A single tryptophan, the only one in the whole chain, sits on a helix in the middle of this site. It belongs to the DUF433 domain-containing protein from a Dehalococcoidia bacterium, the target here, and the binder is a minibinder of 82 residues. Nothing in this section has been tested at the bench: the structures are computed, and every effect on binding is a model's prediction.

Target sequence: MSAEPEPQSESIDPRGHIVRTPGVVGGRPRIAGTRVRVVDVVEWHQGVGLSVEEIVANFPLSLADVYASLAYYHDHRDEIEEERREDEQYVERLLEQHPDRVHVFEE

Starting binder sequence: RRYLFPDVEPPEPVSQEEARARVARLFPSDVEVDPVPPLRLAGFQAVLSLGGRFLPFRWLSPDEAEIYTVSGRRLARVRFPR

Backbone model:
């Protein structure tokens, strides 16, 4: 009887670096064994401008994890970009639910 | 290093445990406060973990914080309940 594995993690890349698990980080693609999502790696690399080496130096991830994430992103761009939009909209709606406590900056 | 968040010593008005409690009182249970990864995204004590996004936030005072995107854009200012 398994005591501690995630209930239904499924590898979604060839080498098993990237998984989905219902109930874990919204069931979104993530690096196996972490809560770091493919979209997080993409934002660090594309948005913040960190190199792959900088990401590995600053997060508990392997080079293989980071390259697998970027490869997954480029093979599934529409999926990951839609997830970005959905998350941004959710965050904005969440923040806007509390107008007496939260001031949302434009842009 | 060329991070969007410059190397600045932030105020630390609350512990991570207190930050988590305050976030849980204001936001749904699927919003979590995680420790900043080893990078400690300069100037921040915590990140909100929400639907595949890390949203750094920085305390301005014991009950008020600013929330940012990972790219450095300021999204909101939040006053947390006690």
């Amino acid at each position: 009887m398994s005591a501690e594995p995630e209930p239904q993690s499924e590898s979604i890349d060839p080498r098993g670096h990237i998984v989905r698990t219902p109930g874990v980080v919204g069931g979104r693609p993530r690096i196996a064994g972490t809560r770091v999502r493919v979209v997080d790696v993409v934002e660090w690399h594309q948005g913040v401008g960190l190199s792959v080496e900088e990401i590995v130096a600053n997060f508990p991830l392997s080079l293989a994890d980071v390259y697998a994430s970027l490869a997954y992103y480029h093979d599934h761009r529409d999926e990951i970009e839609e997830e970005r939009r959905e998350d941004e909209q959710y965050v904005e709606r969440l923040l806007e639910q509390h107008p007496d406590r939260v001031h949302v900056f434009e842009e | 290093r060329r991070y969007l968040f410059p190397d600045v010593e932030p105020p630390e008005p609350v512990s991570q445990e207190e930050a988590r409690a305050r976030v849980a009182r204001l936001f749904p249970s699927d919003v979590e406060v995680d420790p900043v990864p080893p990078l400690r995204l300069a100037g921040f004590q915590a990140v909100l973990s929400l639907g595949g996004r890390f949203l750094p936030f920085r305390w301005l005072s014991p009950d008020e914080a600013e929330i940012y995107t990972v790219s450095g854009r300021r999204l909101a200012r939040v006053r947390f309940p006690r």

The tryptophan is W44. Around it the target offers greasy side chains (V48, F59, Y90, V91, L94), a group of arginines in loops (R28, R30, R35, R37), and an exposed strand, V102 to V104. The starting binder lays its strand 4 along that last strand, pairing backbone to backbone, while its loops and strands 1 and 2 cover the helices. Each step below is compared with the parent, the best design so far.

### Step 1: Y3→R with A76→K

The model suggests that Y3→R and A76→K together leave affinity for the target lower than in the parent, which is kept. In the parent, Y3, in a loop near the binder's start, rests against target V48, and A76, on strand 4, sits against target V104. Neither new side chain is placed reliably. Both changes put a positive charge beside a greasy valine, a plausible reason for the loss, though the two are not separated.

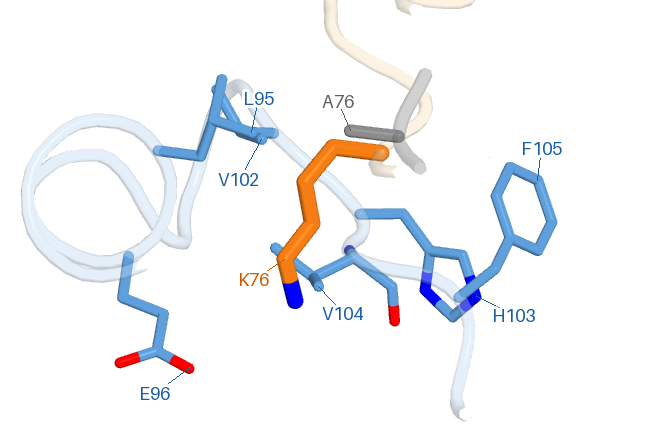
Close-up of A76→K, the variant laid onto the earlier design's pose, with the old side chain in gray, the new one in orange and target residues including V102, H103 and V104 in blue. Dashes in these pictures mark polar contacts in a single prediction; a bond that most other predictions lack is treated as absent in the text.

### Step 2: V36→Y with A42→P

Per the model, V36→Y with A42→P probably enhances recognition of the target, and both changes pass into the parent. Both positions lie in loops, and neither original residue holds a steady contact. Y36 now lies against target P60, whereas P42 still touches nothing steadily. Elsewhere, the backbone of R79 gains a hydrogen bond to target R101. The larger, aromatic Y36 may account for some of the gain, but the pair is not split.

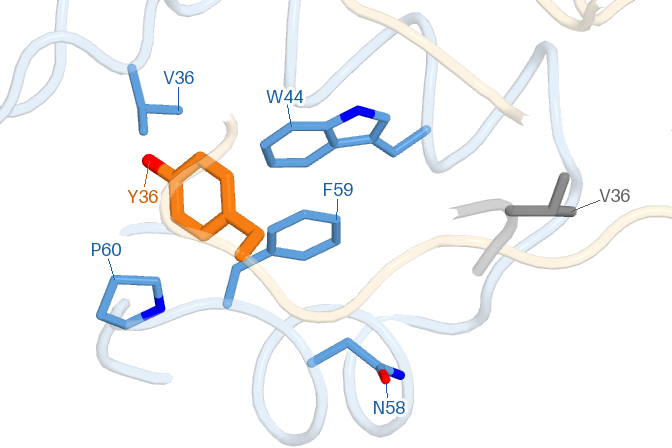
Close-up of V36→Y, the old binder laid onto the new pose, with target residues V36, W44, N58, F59 and P60.

### Step 3: P35→A with P37→T

P35→A and P37→T together probably impair binding, so the parent stands. These two loop prolines flank Y36 and make only light contact, P35 with target R35 and P37 with target N58. Their replacements cannot be positioned with confidence. Such slight contacts do not explain the loss.

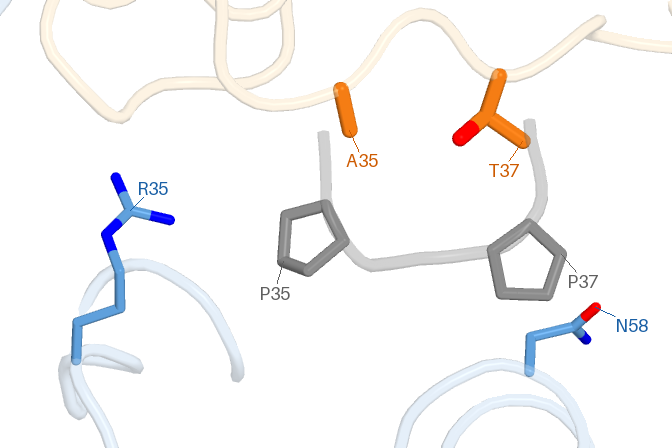
Close-up of P35→A and P37→T, the variant laid onto the earlier design's pose, with target residues R35 and N58.

### Step 4: V33→E

The model suggests that V33→E leaves affinity for the target much higher than before, and E33 joins the parent. This loop residue has no steady contact with the target before or after the change. What alters is the pose: binder D34 forms a salt bridge with target R35, and Y36 settles against target G33. In exchange, F27 leaves L95, R53 loses its salt bridge with E43, and F54 leaves W44. An added negative charge may suit this arginine-rich side of the target, an effect that would not need direct contact.

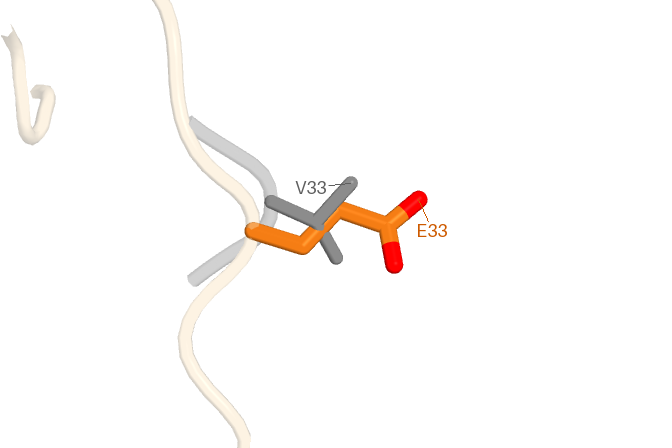
Close-up of V33→E, the old binder laid onto the new pose; no target residue is close enough to be drawn.

### Step 5: D30→L with L50→K

Per the model, D30→L with L50→K probably impairs recognition of the target, and the parent is unchanged. In the parent, D30, in a loop, hydrogen-bonds to target Y90 and Q97, and L50, on strand 1, covers L94. L30 still lies against Y90 and L94 but makes neither hydrogen bond, and K50 has no steady contact. Binder D34 and Y36 also come away from R35. Polarity seems to be put in the wrong places: removed beside Y90 and Q97, added beside L94. A new hydrogen bond from S29 to Y90 does not make up for it.

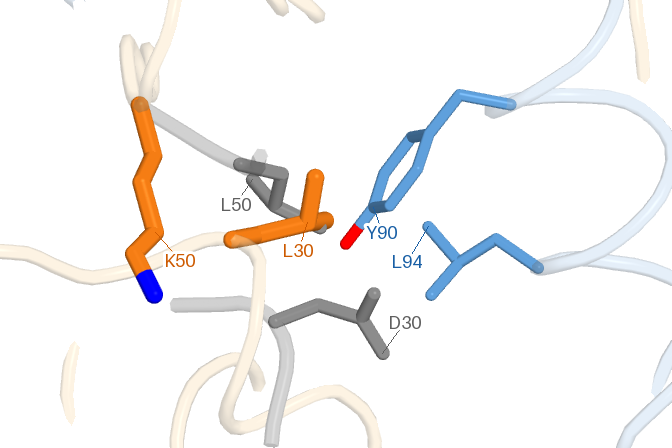
Close-up of D30→L and L50→K, the old binder laid onto the new pose, with target residues Y90 and L94.

### Step 6: E66→D with P81→V

E66→D and P81→V together probably impair binding severely, and neither is kept. E66, on strand 3, only grazes target F105, and the shorter D66 loses even that. V81, near the binder's end, still lies against R101 as P81 did. Away from the changes, L50 leaves L94 and the R79 backbone loses one of its hydrogen bonds to R101. These losses fit the direction of the result but hardly its size.

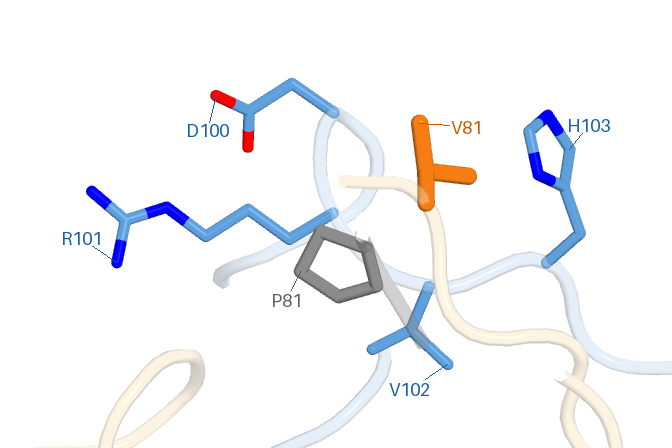
Close-up of P81→V, the old binder laid onto the new pose, with target residues D100, R101, V102 and H103.

### Step 7: L75→W with R77→M

The model suggests that L75→W with R77→M leaves affinity for the target far lower than before; the parent stays. Both residues sit on strand 4, and both keep their backbone pairing, with target F105 and H103 respectively. W75 even adds contacts with E88 and V91, and M77 still covers F105. However, D34 loses its salt bridge with R35, and Y36 leaves R35 too. The bulk of W75 may disturb the fit, at a cost its own contacts do not repay.

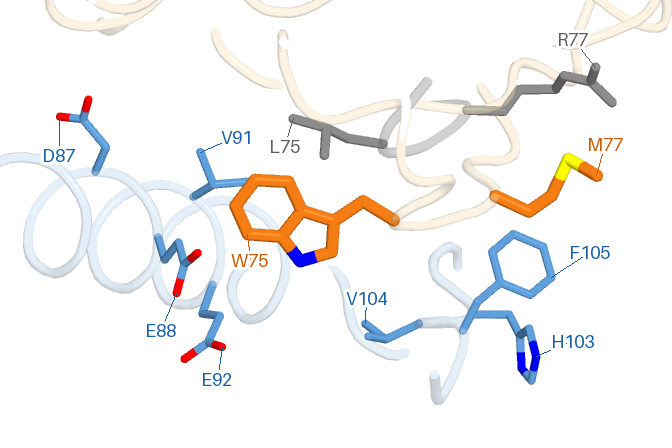
Close-up of L75→W and R77→M, with target residues including E88, V91, H103 and F105.

### Step 8: P38→D with F80→Q

Per the model, P38→D with F80→Q probably impairs recognition of the target badly, so the parent is retained. P38, in a loop, has no steady contact in the parent, and neither does D38. F80, near the binder's end, brushes R101, and Q80 does not. The pose shifts, and L26 on helix 1 loses both its backbone hydrogen bond to target H98 and its packing there. Exchanging two greasy residues for polar ones may weaken the binder's own packing, but the contacts cannot confirm this.

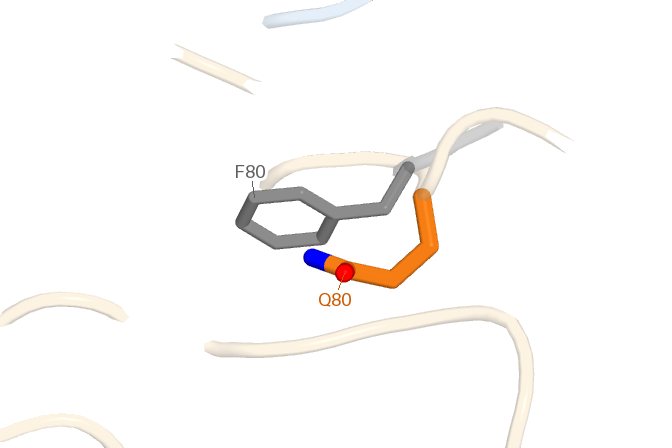
Close-up of F80→Q, the old binder laid onto the new pose; no target residue is close enough to be drawn.

### Step 9: D34→W with R79→E

D34→W and R79→E together probably impair binding by a wide margin, and the parent holds. W34 gives up the salt bridge with target R35 and lies against W44 and F59 instead. E79, on strand 4, keeps its backbone pairing with R101 but loses a further backbone hydrogen bond there. The pose moves, and Y36 trades G33 and R35 for F59 and P60. Losing the negative charge opposite R35 is a likely contributor, though the changes are not separated.

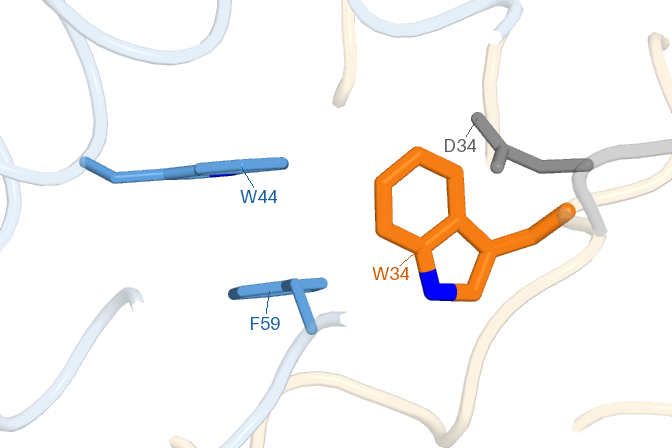
Close-up of D34→W, the old binder laid onto the new pose, with target residues W44 and F59.

### Step 10: R2→K with Y36→V

The model suggests that R2→K with Y36→V leaves affinity for the target lower than before, and the parent remains. R2, in the first loop, forms a salt bridge with target E54 and lies against V48; K2 merely grazes V48. Y36 touches V24, R30, G33 and R35 and hydrogen-bonds to R30, while V36 has no steady contact. Binder D34 loses R35 as well. The smaller, nonpolar V36 cannot replace the tyrosine's hydrogen bond, which may explain part of the loss.

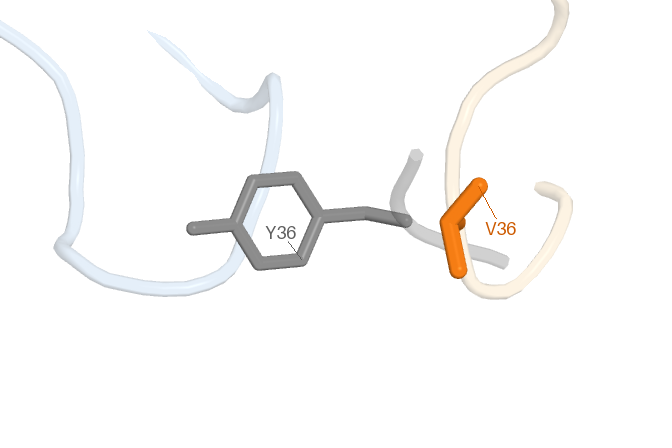
Close-up of Y36→V, the old binder laid onto the new pose; no target residue is close enough to be drawn.

### Step 11: L41→P

Per the model, L41→P probably impairs recognition of the target, and L41 is kept. This loop residue lies against target F59, and so does P41. Nearby L39 even gains contacts with V36, F59 and P60. Against that, the G51 backbone loses a hydrogen bond to Y90, and A76 leaves L95. The change stands alone, so the loss belongs to it, but the contacts give no clear reason.

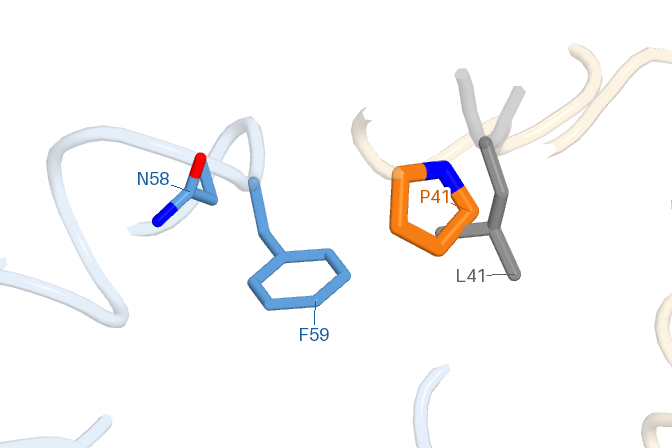
Close-up of L41→P, with target residues N58 and F59.

### Step 12: F54→L with R79→D

F54→L and R79→D together probably improve binding, and both enter the parent. L54, on strand 2, lies against target R35 just as F54 did. D79 keeps both backbone hydrogen bonds to R101. Elsewhere, F27 reaches V102 and the E32 side chain hydrogen-bonds to the backbone of V25 and G26, while L55 leaves V91 and the G51 backbone loses Y90. Replacing a positive charge with a negative one near R101 may help, but the two changes are not tested apart.

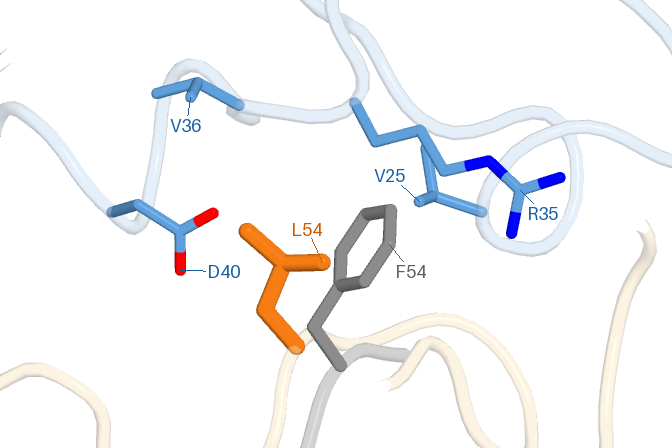
Close-up of F54→L, with target residues V25, R35, V36 and D40.

### Step 13: L41→F with A76→I

The model suggests that L41→F with A76→I leaves affinity for the target far lower than before, and the parent stays. F41 keeps F59 and adds W44. I76 lies against V91, where A76 had only lightly touched several residues from V91 to F105. Yet D30 loses its hydrogen bond to Q97, and E32 loses those to V25 and G26. The extra bulk may push these polar contacts out of place.

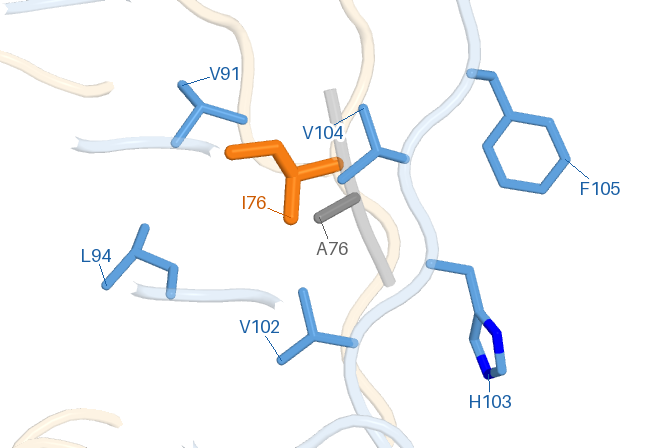
Close-up of A76→I, with target residues including V91, L94, V102 and V104.

### Step 14: R74→L with L75→D

Per the model, R74→L with L75→D probably impairs recognition of the target strongly, and the parent is unaltered. L74, at the edge of strand 4, still covers target F105. D75 loses the backbone pairing with F105 and sits against V91 instead. The E32 hydrogen bonds to V25 and G26 go as well. A charged side chain against a valine is a poor match, which may explain part of the loss.

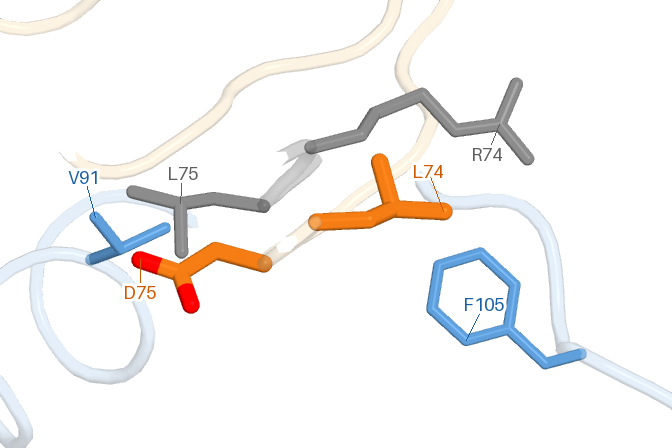
Close-up of R74→L and L75→D, with target residues V91 and F105.

### Step 15: D34→P with I67→V

D34→P and I67→V together probably impair binding heavily, so neither is adopted. P34 still touches target R35 but cannot form the salt bridge. I67, on strand 3, barely meets L94, and V67 barely meets L95. F27 also leaves V102, and D30 loses its hydrogen bond to Q97. The missing charge at position 34 is the plainest candidate for the cause, although the pair is not split.

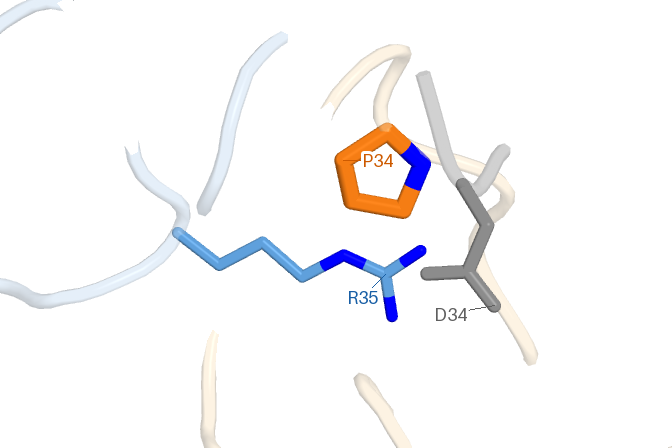
Close-up of D34→P, with target residue R35.

### Step 16: L55→P

The model suggests that L55→P leaves affinity for the target far lower than before, and L55 remains. On strand 2, both residues lie against target Y90, so the direct contact survives. F27 loses V102, D30 loses its hydrogen bond to Q97, and Y36 leaves R35, while L4 gains W44 and V48. Proline generally suits a strand poorly, which may matter more than the contact it keeps.

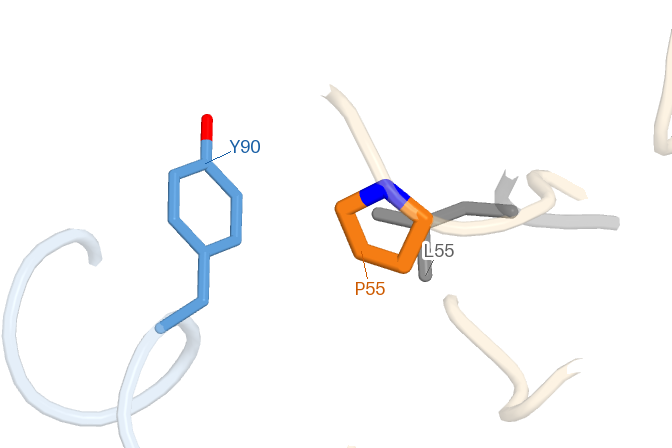
Close-up of L55→P, with target residue Y90.

### Step 17: E32→I with L50→M

Per the model, E32→I with L50→M probably leaves recognition of the target about where it was, and the parent is kept. I32 gives up the side-chain hydrogen bonds to the backbone of V25 and G26 and only grazes G23. M50 keeps Y90 and adds L94. S49 also loses a hydrogen bond to R35. The added greasy contact may offset the lost polar ones, but only the pair is tested.

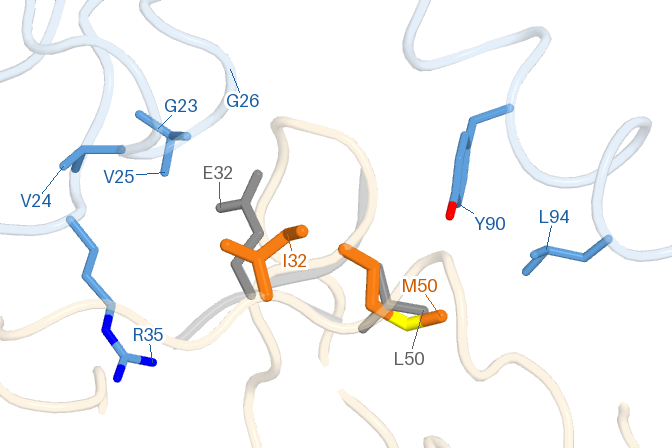
Close-up of E32→I and L50→M, with target residues including V25, G26, Y90 and L94.

### Step 18: L75→V

L75→V probably makes no real difference to binding, and the parent keeps L75. V75 preserves the backbone pairing with target F105 and adds a contact with V91. Y36 changes how it meets R35, swapping packing for a backbone hydrogen bond, and S49 loses its hydrogen bond to R35. One modest greasy side chain replaces another, which fits so small an effect.

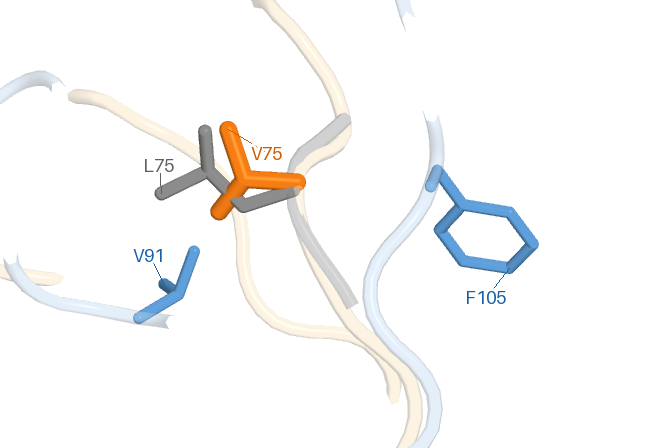
Close-up of L75→V, with target residues V91 and F105.

### Step 19: G52→D

The model suggests that G52→D leaves affinity for the target lower than before, and the parent keeps its glycine. G52, in the loop between strands 1 and 2, hydrogen-bonds through its backbone to target R28 and R37. D52 instead lies against V25 and G26 and bonds to the backbone of G26 through its side chain. E32 loses its own bonds to V25 and G26. The new side chain seems to take over E32's place at G26 rather than add to it.

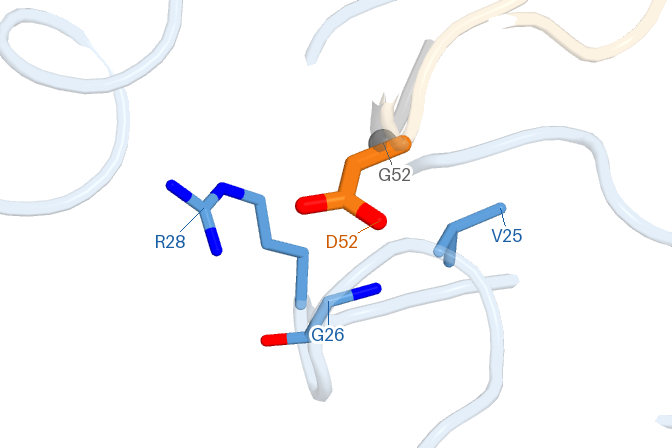
Close-up of G52→D, with target residues V25, G26 and R28.

The best design overall is therefore the parent from step 12, carrying V33→E, V36→Y, A42→P, F54→L and R79→D. It is predicted to bind far better than the starting binder.

Final binder sequence: RRYLFPDVEPPEPVSQEEARARVARLFPSDVEEDPYPPLRLPGFQAVLSLGGRLLPFRWLSPDEAEIYTVSGRRLARVDFPR

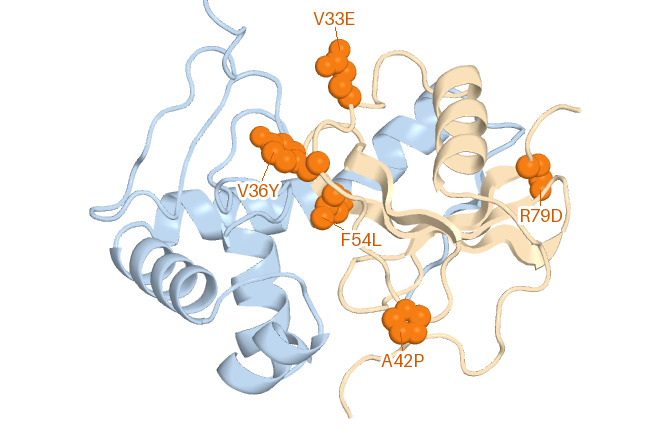
The whole final complex, with the target in pale blue, the binder in pale orange and the side chains that differ from the start as orange spheres.

### What this target wants from a binder

The predictions favor negative charge facing the target's arginine loops. E33 gives the clearest gain, since it is tested alone, even though it makes no steady contact. D34 pairs with target R35, and both variants that remove its charge fare far worse, though each carries a second change. Y36 suits the same region, where an aromatic side chain that can also hydrogen-bond reaches R30 and R35; the evidence again comes from pairs.

Against the helices, the predictions favor greasy side chains at binder positions 41, 50 and 55, facing F59, Y90 and L94. Methionine appears tolerable at 50, while lysine there belongs to a losing pair. Proline is unfavorable at 41 and clearly so at 55, each tested alone. D30 is best left polar, for Y90 and Q97. E32 looks less critical, since its loss is tolerated alongside L50→M.

Along the target's exposed strand, backbone pairing from binder strand 4 carries much of the contact. Position 75 accepts leucine or valine, but tryptophan and aspartate appear only in pairs that fare far worse. A76 is best kept small and uncharged, again on paired evidence. D79 is compatible with the best design, though its own share of the gain is unknown. G52 should stay glycine.

Above all, a new contact is no guarantee of a gain: several changes add packing and still lose, often as polar contacts elsewhere give way.